# Design review: an antibody Fv against a KTSC domain-containing protein

An aspartate stood out at this site on a KTSC domain-containing protein: it sat in a loop, amid a surface otherwise built from helices and strands.

Target sequence: MRPREEFFSREDRYSLGFDDESGRYVVSSPVSTGVVDYEEYFELTASQYAQMLADPATAVTFIEECRRREHDDLLMQQPGWNRGTPV

Starting design: VH: QVQLVQSGAEVKKPGASVKVSCKAFGYTFTKYIIHWVRQAPGQGLEWVGWIVIAIGVTNYAQKFQGRVTMTRDTSISTAYMELSRLRSDDTAVYYCARTQLNEYELDIWGQGTMVTVSS VL: DIQMTQSPSSVSASVGDRVTIACRASESIKKRFNWYQQRPGKAPQLLIYATDNLHSGVPSRFSGSGSGTDFTLTINSLQPEDFATYYCQQVRNGIFTFGGGTKLEIK

Nothing here was measured; every structure and outcome was a prediction. HC and LC mark the binder's heavy and light chains, and numbering runs sequentially along each chain.

## 1. HC position 59 and LC position 92

This step combined N to S at HC position 59 (CDR-H2) with R to N at LC position 92 (CDR-L3). The original residues only grazed target Q51 and D55, respectively. Relative to the starting design, the pair weakened the predicted association. No reliable pose emerged, and such marginal contacts did not explain the loss.

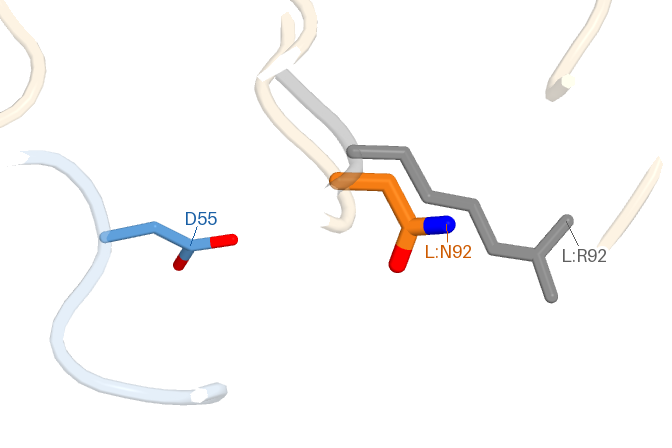
R to N at LC position 92 beside target D55, with the old side chain gray, the new one orange and the target blue. The close-ups each come from a single predicted structure, whose polar contacts are dashed; a bond that most other predictions lack is treated as absent in the text.

## 2. HC positions 33 and 102

The HC substitutions were I to Y at position 33 (CDR-H1) and N to W at position 102 (CDR-H3). The isoleucine rested on target A54; the asparagine lay against target F7 and P56 and shared a backbone hydrogen bond with L53. Predicted binding deteriorated sharply versus the working design. The variant could not be placed confidently; either new ring may have crowded the interface.

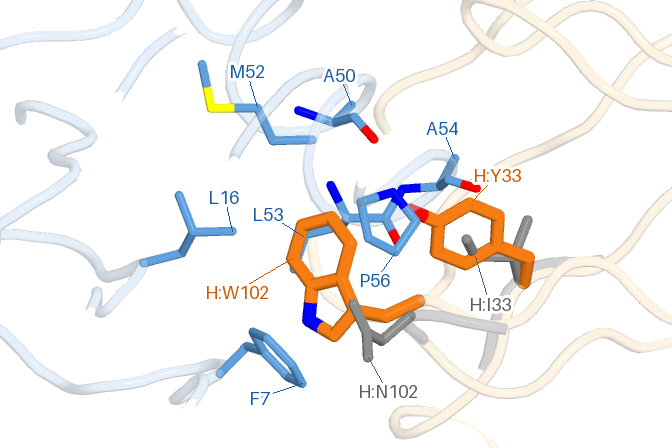
I to Y at HC position 33 and N to W at HC position 102, overlaid on the earlier pose near target F7, L53, A54 and P56.

## 3. HC position 31

The substitution was K to I at HC position 31 (CDR-H1), where lysine brushed target E6. The modelled hold became much looser. No dependable pose resulted, but lost attraction between lysine and glutamate was a plausible cause.

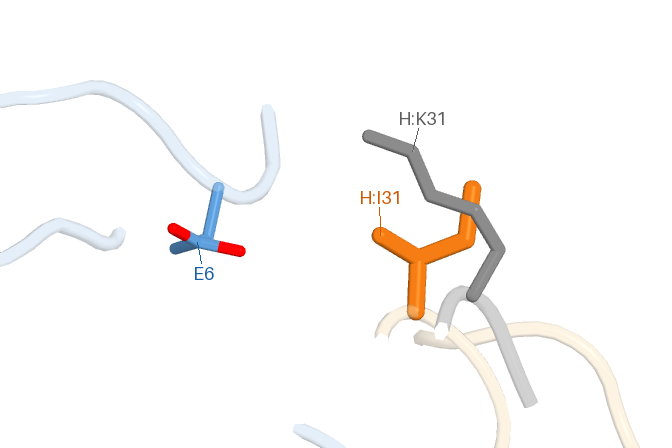
K to I at HC position 31, beside target E6.

## 4. LC position 96

F to E at LC position 96 (CDR-L3) replaced a ring that just reached target A54. The variant looked like a much worse binder than the working design in the prediction. Its placement was uncertain. The glutamate may have put an unpaired charge where the ring had supported the binder's own packing.

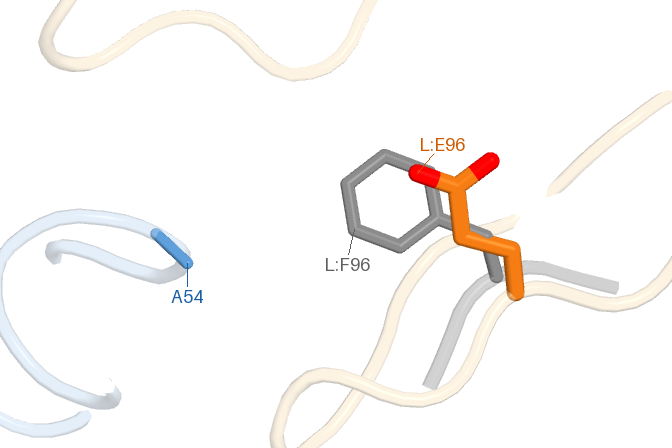
F to E at LC position 96, overlaid on the earlier pose beside target A54.

## 5. HC positions 33 and 50

I to F at HC position 33 accompanied W to Y at HC position 50 (CDR-H2). Both original residues touched target A54, and the tryptophan also covered A50 and Q51. Together, the substitutions greatly weakened the computed association. No trustworthy pose emerged. Either change in shape could have spoiled the fit against the helix, whose small alanines allowed close approach.

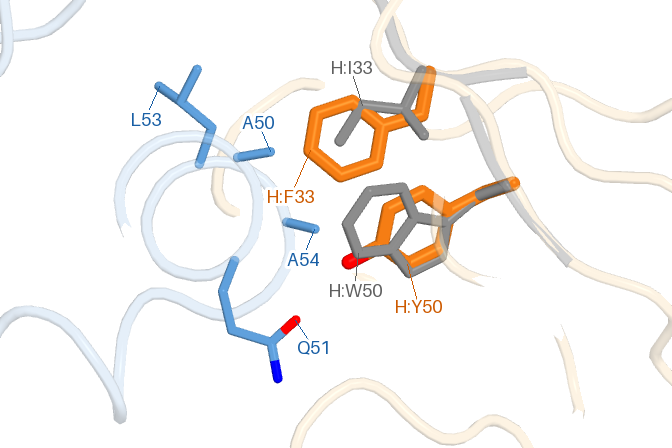
I to F at HC position 33 and W to Y at HC position 50, overlaid on the earlier pose near target A50, Q51 and A54.

## 6. HC position 57

V to F at HC position 57 (CDR-H2) enlarged a side chain nestled against target A46 and A50. Predicted binding deteriorated versus the working design. The new contacts were unresolved, though the ring was probably too bulky beside the helix.

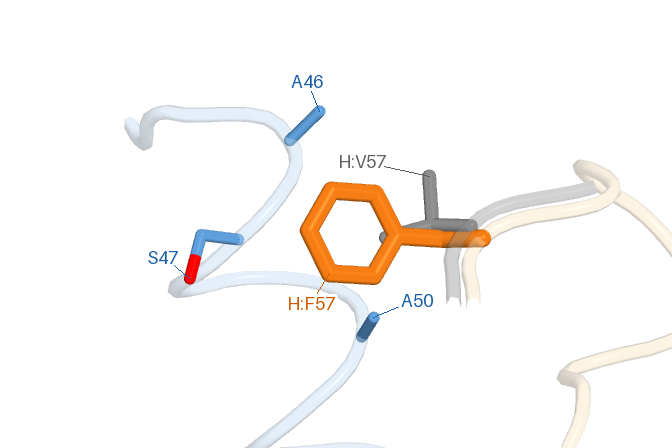
V to F at HC position 57, near target A46, S47 and A50.

## 7. HC position 33

The substitution was I to T at HC position 33, facing target A54. The predicted grip became far looser, with no convincing pose. Threonine kept the branching but was smaller and more polar, suggesting that this spot needed a snug hydrophobic fit.

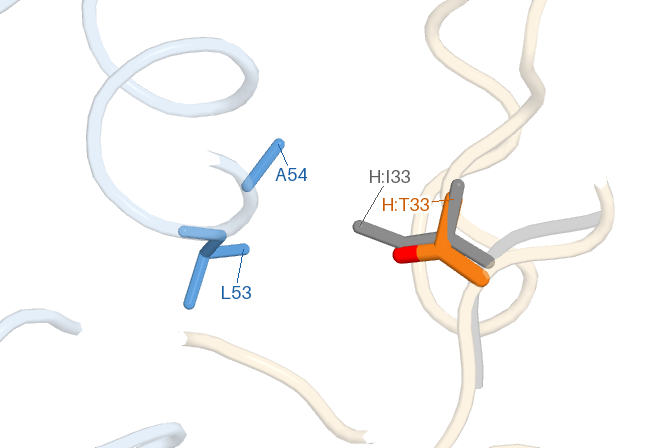
I to T at HC position 33, near target L53 and A54.

## 8. HC position 102

N to G at HC position 102 removed the side chain lying against target F7 and P56. In the model, this variant looked like a much better binder, and it became the working design. The backbone hydrogen bond to target L53 survived, while new salt bridges joined LC K31 to target E11 and LC R32 to target D55. Glycine's small size and backbone freedom may have let the Fv settle more favorably.

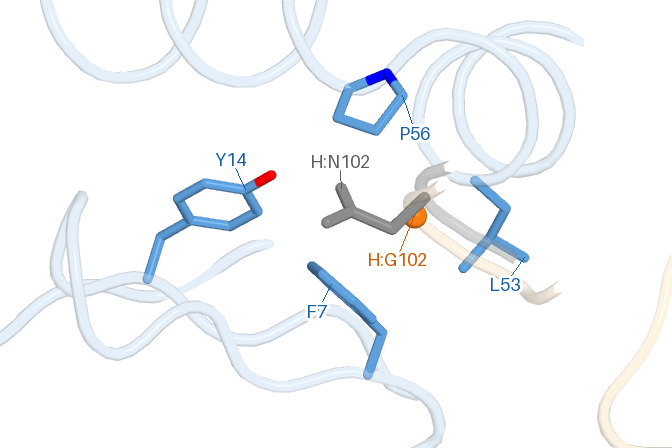
N to G at HC position 102, near target F7, Y14, L53 and P56.

## 9. LC position 93

N to T at LC position 93 (CDR-L3) changed a residue whose backbone hydrogen-bonded to target Q51 and D55. Relative to the new working design, it greatly weakened the predicted association. No pose was reliable, but threonine's branching close to the main chain may have distorted the loop presenting those bonds.

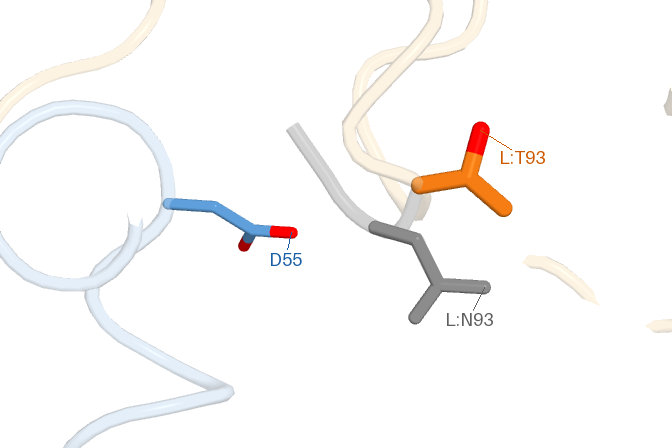
N to T at LC position 93, overlaid on the earlier pose beside target D55.

## 10. HC position 33 and LC position 93

I to E at HC position 33 came with N to V at LC position 93. The isoleucine had contacted target A54, and the asparagine's backbone target Q51 and D55. Computed binding deteriorated steeply, leaving the pose uncertain. A charge in a hydrophobic contact, a branched residue in the loop, or both could have been responsible.

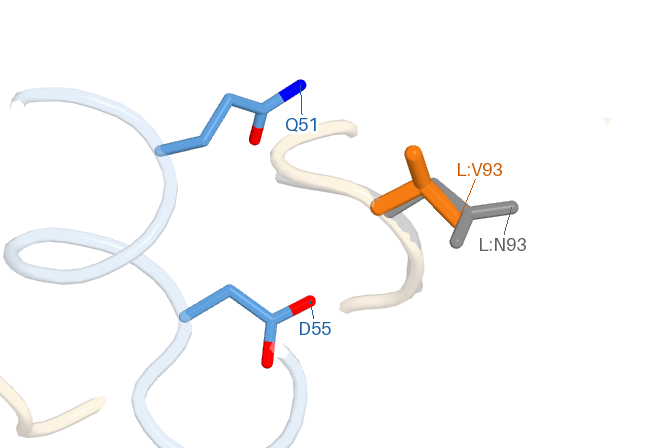
N to V at LC position 93, overlaid on the earlier pose near target Q51 and D55.

## 11. LC positions 91 and 94

The LC substitutions were V to K at position 91 and G to P at position 94, both in CDR-L3. The valine leaned on target D55, and the glycine's backbone hydrogen-bonded to it. The expected hold became much looser.

LC K91 formed a salt bridge with target D55, but LC P94 made no lasting contact. LC N93 exchanged its backbone bonds to target Q51 and D55 for packing against D55 and a hydrogen bond to T58. Proline lacks a backbone NH, and the salt bridge apparently could not offset the disrupted network, although neither substitution was tested alone.

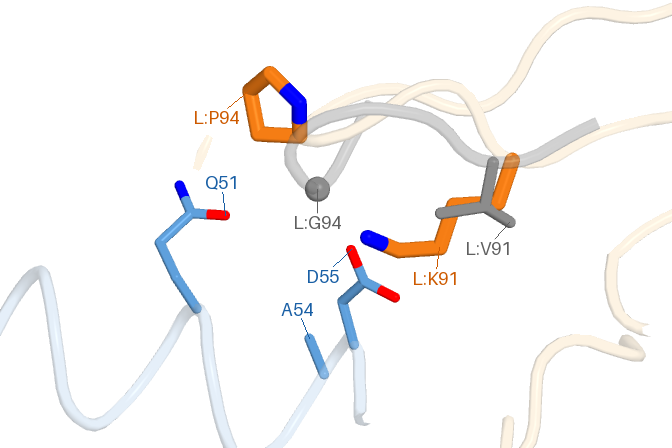
V to K at LC position 91 and G to P at LC position 94, near target Q51, A54 and D55.

## 12. HC positions 101 and 104

In CDR-H3, L to Y at HC position 101 accompanied Y to T at HC position 104. The leucine touched target E6 and L53. The original tyrosine lay against target D55 and P56, hydrogen-bonding to D55 and the A57 backbone. The variant was predicted to be a much better binder, and both substitutions joined the working design.

HC Y101 packed against target F7 and L53, while HC T104 only skimmed A54 and P56. HC I33 gained contact with target L53 and LC R32 with target P56, but both salt bridges from step 8 disappeared. Improved hydrophobic packing probably outweighed the polar losses, though neither substitution could be credited separately.

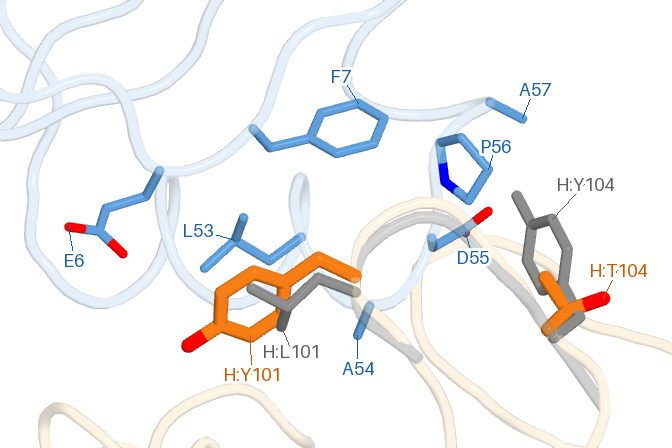
L to Y at HC position 101 and Y to T at HC position 104, near target E6, F7, L53, D55 and P56.

## 13. HC position 102

G to Y at HC position 102 added a ring where glycine bonded to the target L53 backbone. Relative to the working design, this greatly weakened the modelled association. The tyrosine kept that bond, touched target F7, S9 and P56, and hydrogen-bonded to D12, but HC Y101 lost contact with target F7. Like asparagine earlier, it may have hindered its neighbors' fit despite making contacts of its own.

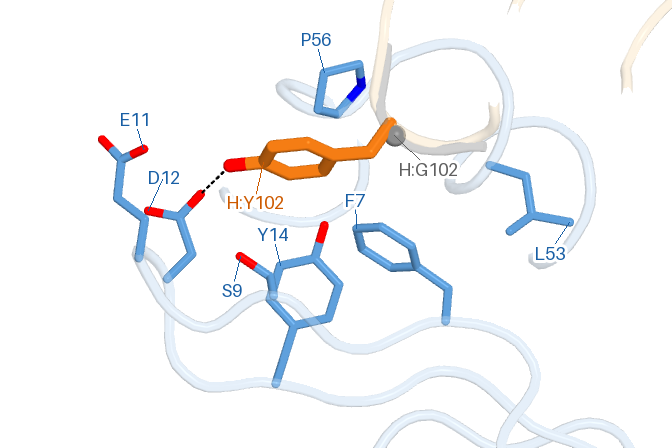
G to Y at HC position 102, near target F7, S9, D12, L53 and P56.

## 14. HC position 102 and LC position 91

G to V at HC position 102 was paired with V to K at LC position 91. The old residues had contacted the target's L53 backbone and D55, respectively. Predicted binding fell far below that of the working design. No clear pose emerged; losing glycine was a plausible cause, but the lysine may also have contributed.

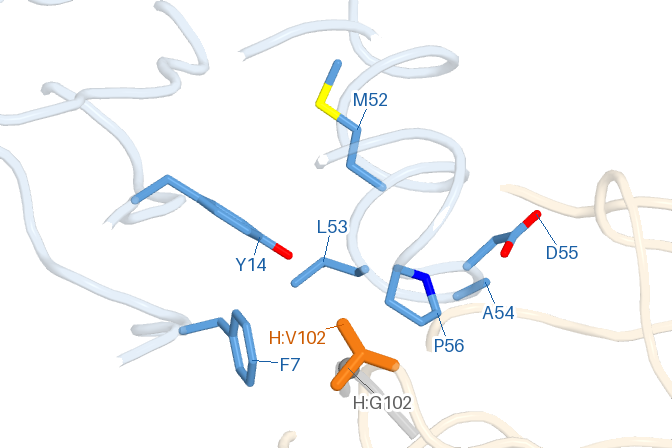
G to V at HC position 102, near target F7, L53 and P56.

## 15. LC position 92

The substitution was R to S at LC position 92, where arginine lightly touched target D55. The predicted hold was neither appreciably tighter nor looser, and the working design stayed unchanged. Serine made similarly faint contact, suggesting that the arginine's charge was dispensable.

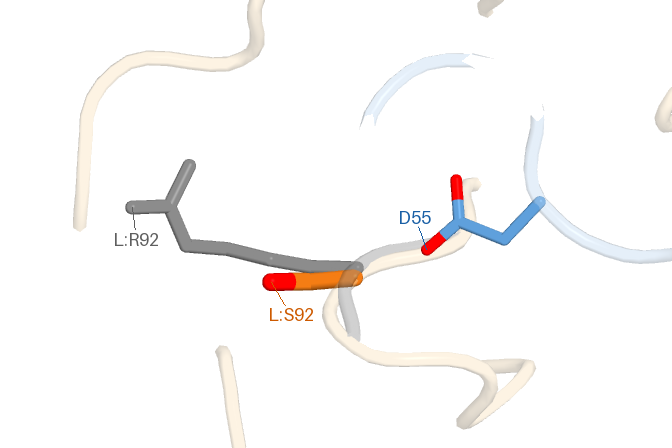
R to S at LC position 92, beside target D55.

## The resulting design and the target's preferences

The best design came from step 12 and was predicted to bind far better than the start. It carried three HC substitutions: L to Y at position 101, N to G at position 102 and Y to T at position 104.

Final design: VH: QVQLVQSGAEVKKPGASVKVSCKAFGYTFTKYIIHWVRQAPGQGLEWVGWIVIAIGVTNYAQKFQGRVTMTRDTSISTAYMELSRLRSDDTAVYYCARTQYGETELDIWGQGTMVTVSS VL: DIQMTQSPSSVSASVGDRVTIACRASESIKKRFNWYQQRPGKAPQLLIYATDNLHSGVPSRFSGSGSGTDFTLTINSLQPEDFATYYCQQVRNGIFTFGGGTKLEIK

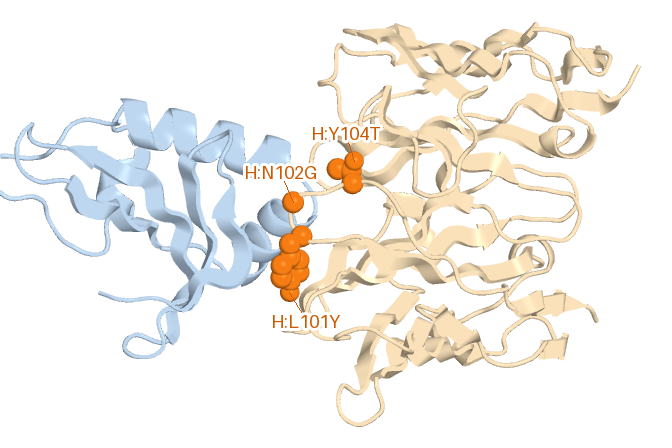
The final complex, with the target pale blue, the binder pale orange and side chains differing from the start as orange spheres.

The predictions favored closely fitted hydrophobic side chains against the target's helical A46, A50 and A54, supplied by HC I33, W50, V52 and V57, with HC I55 against target Y25 and Y49. In CDR-H3, they favored glycine at HC position 102, bonded to the target L53 backbone, and the pairing of aromatic HC Y101 against target F7 and L53 with small HC T104. Target D55 was best met by backbone hydrogen bonds from LC N93 and G94, alongside compact LC V91.

They also favored retaining LC F96 and positively charged HC K31, which formed a salt bridge with target E6 in the final model, while LC position 92 tolerated serine. They argued against polarity at HC position 33, bulk at HC positions 57 and 102, and branching near the backbone at LC position 93. Added contacts brought no predicted benefit when they came at the cost of HC Y101's packing or the backbone bonds around target D55.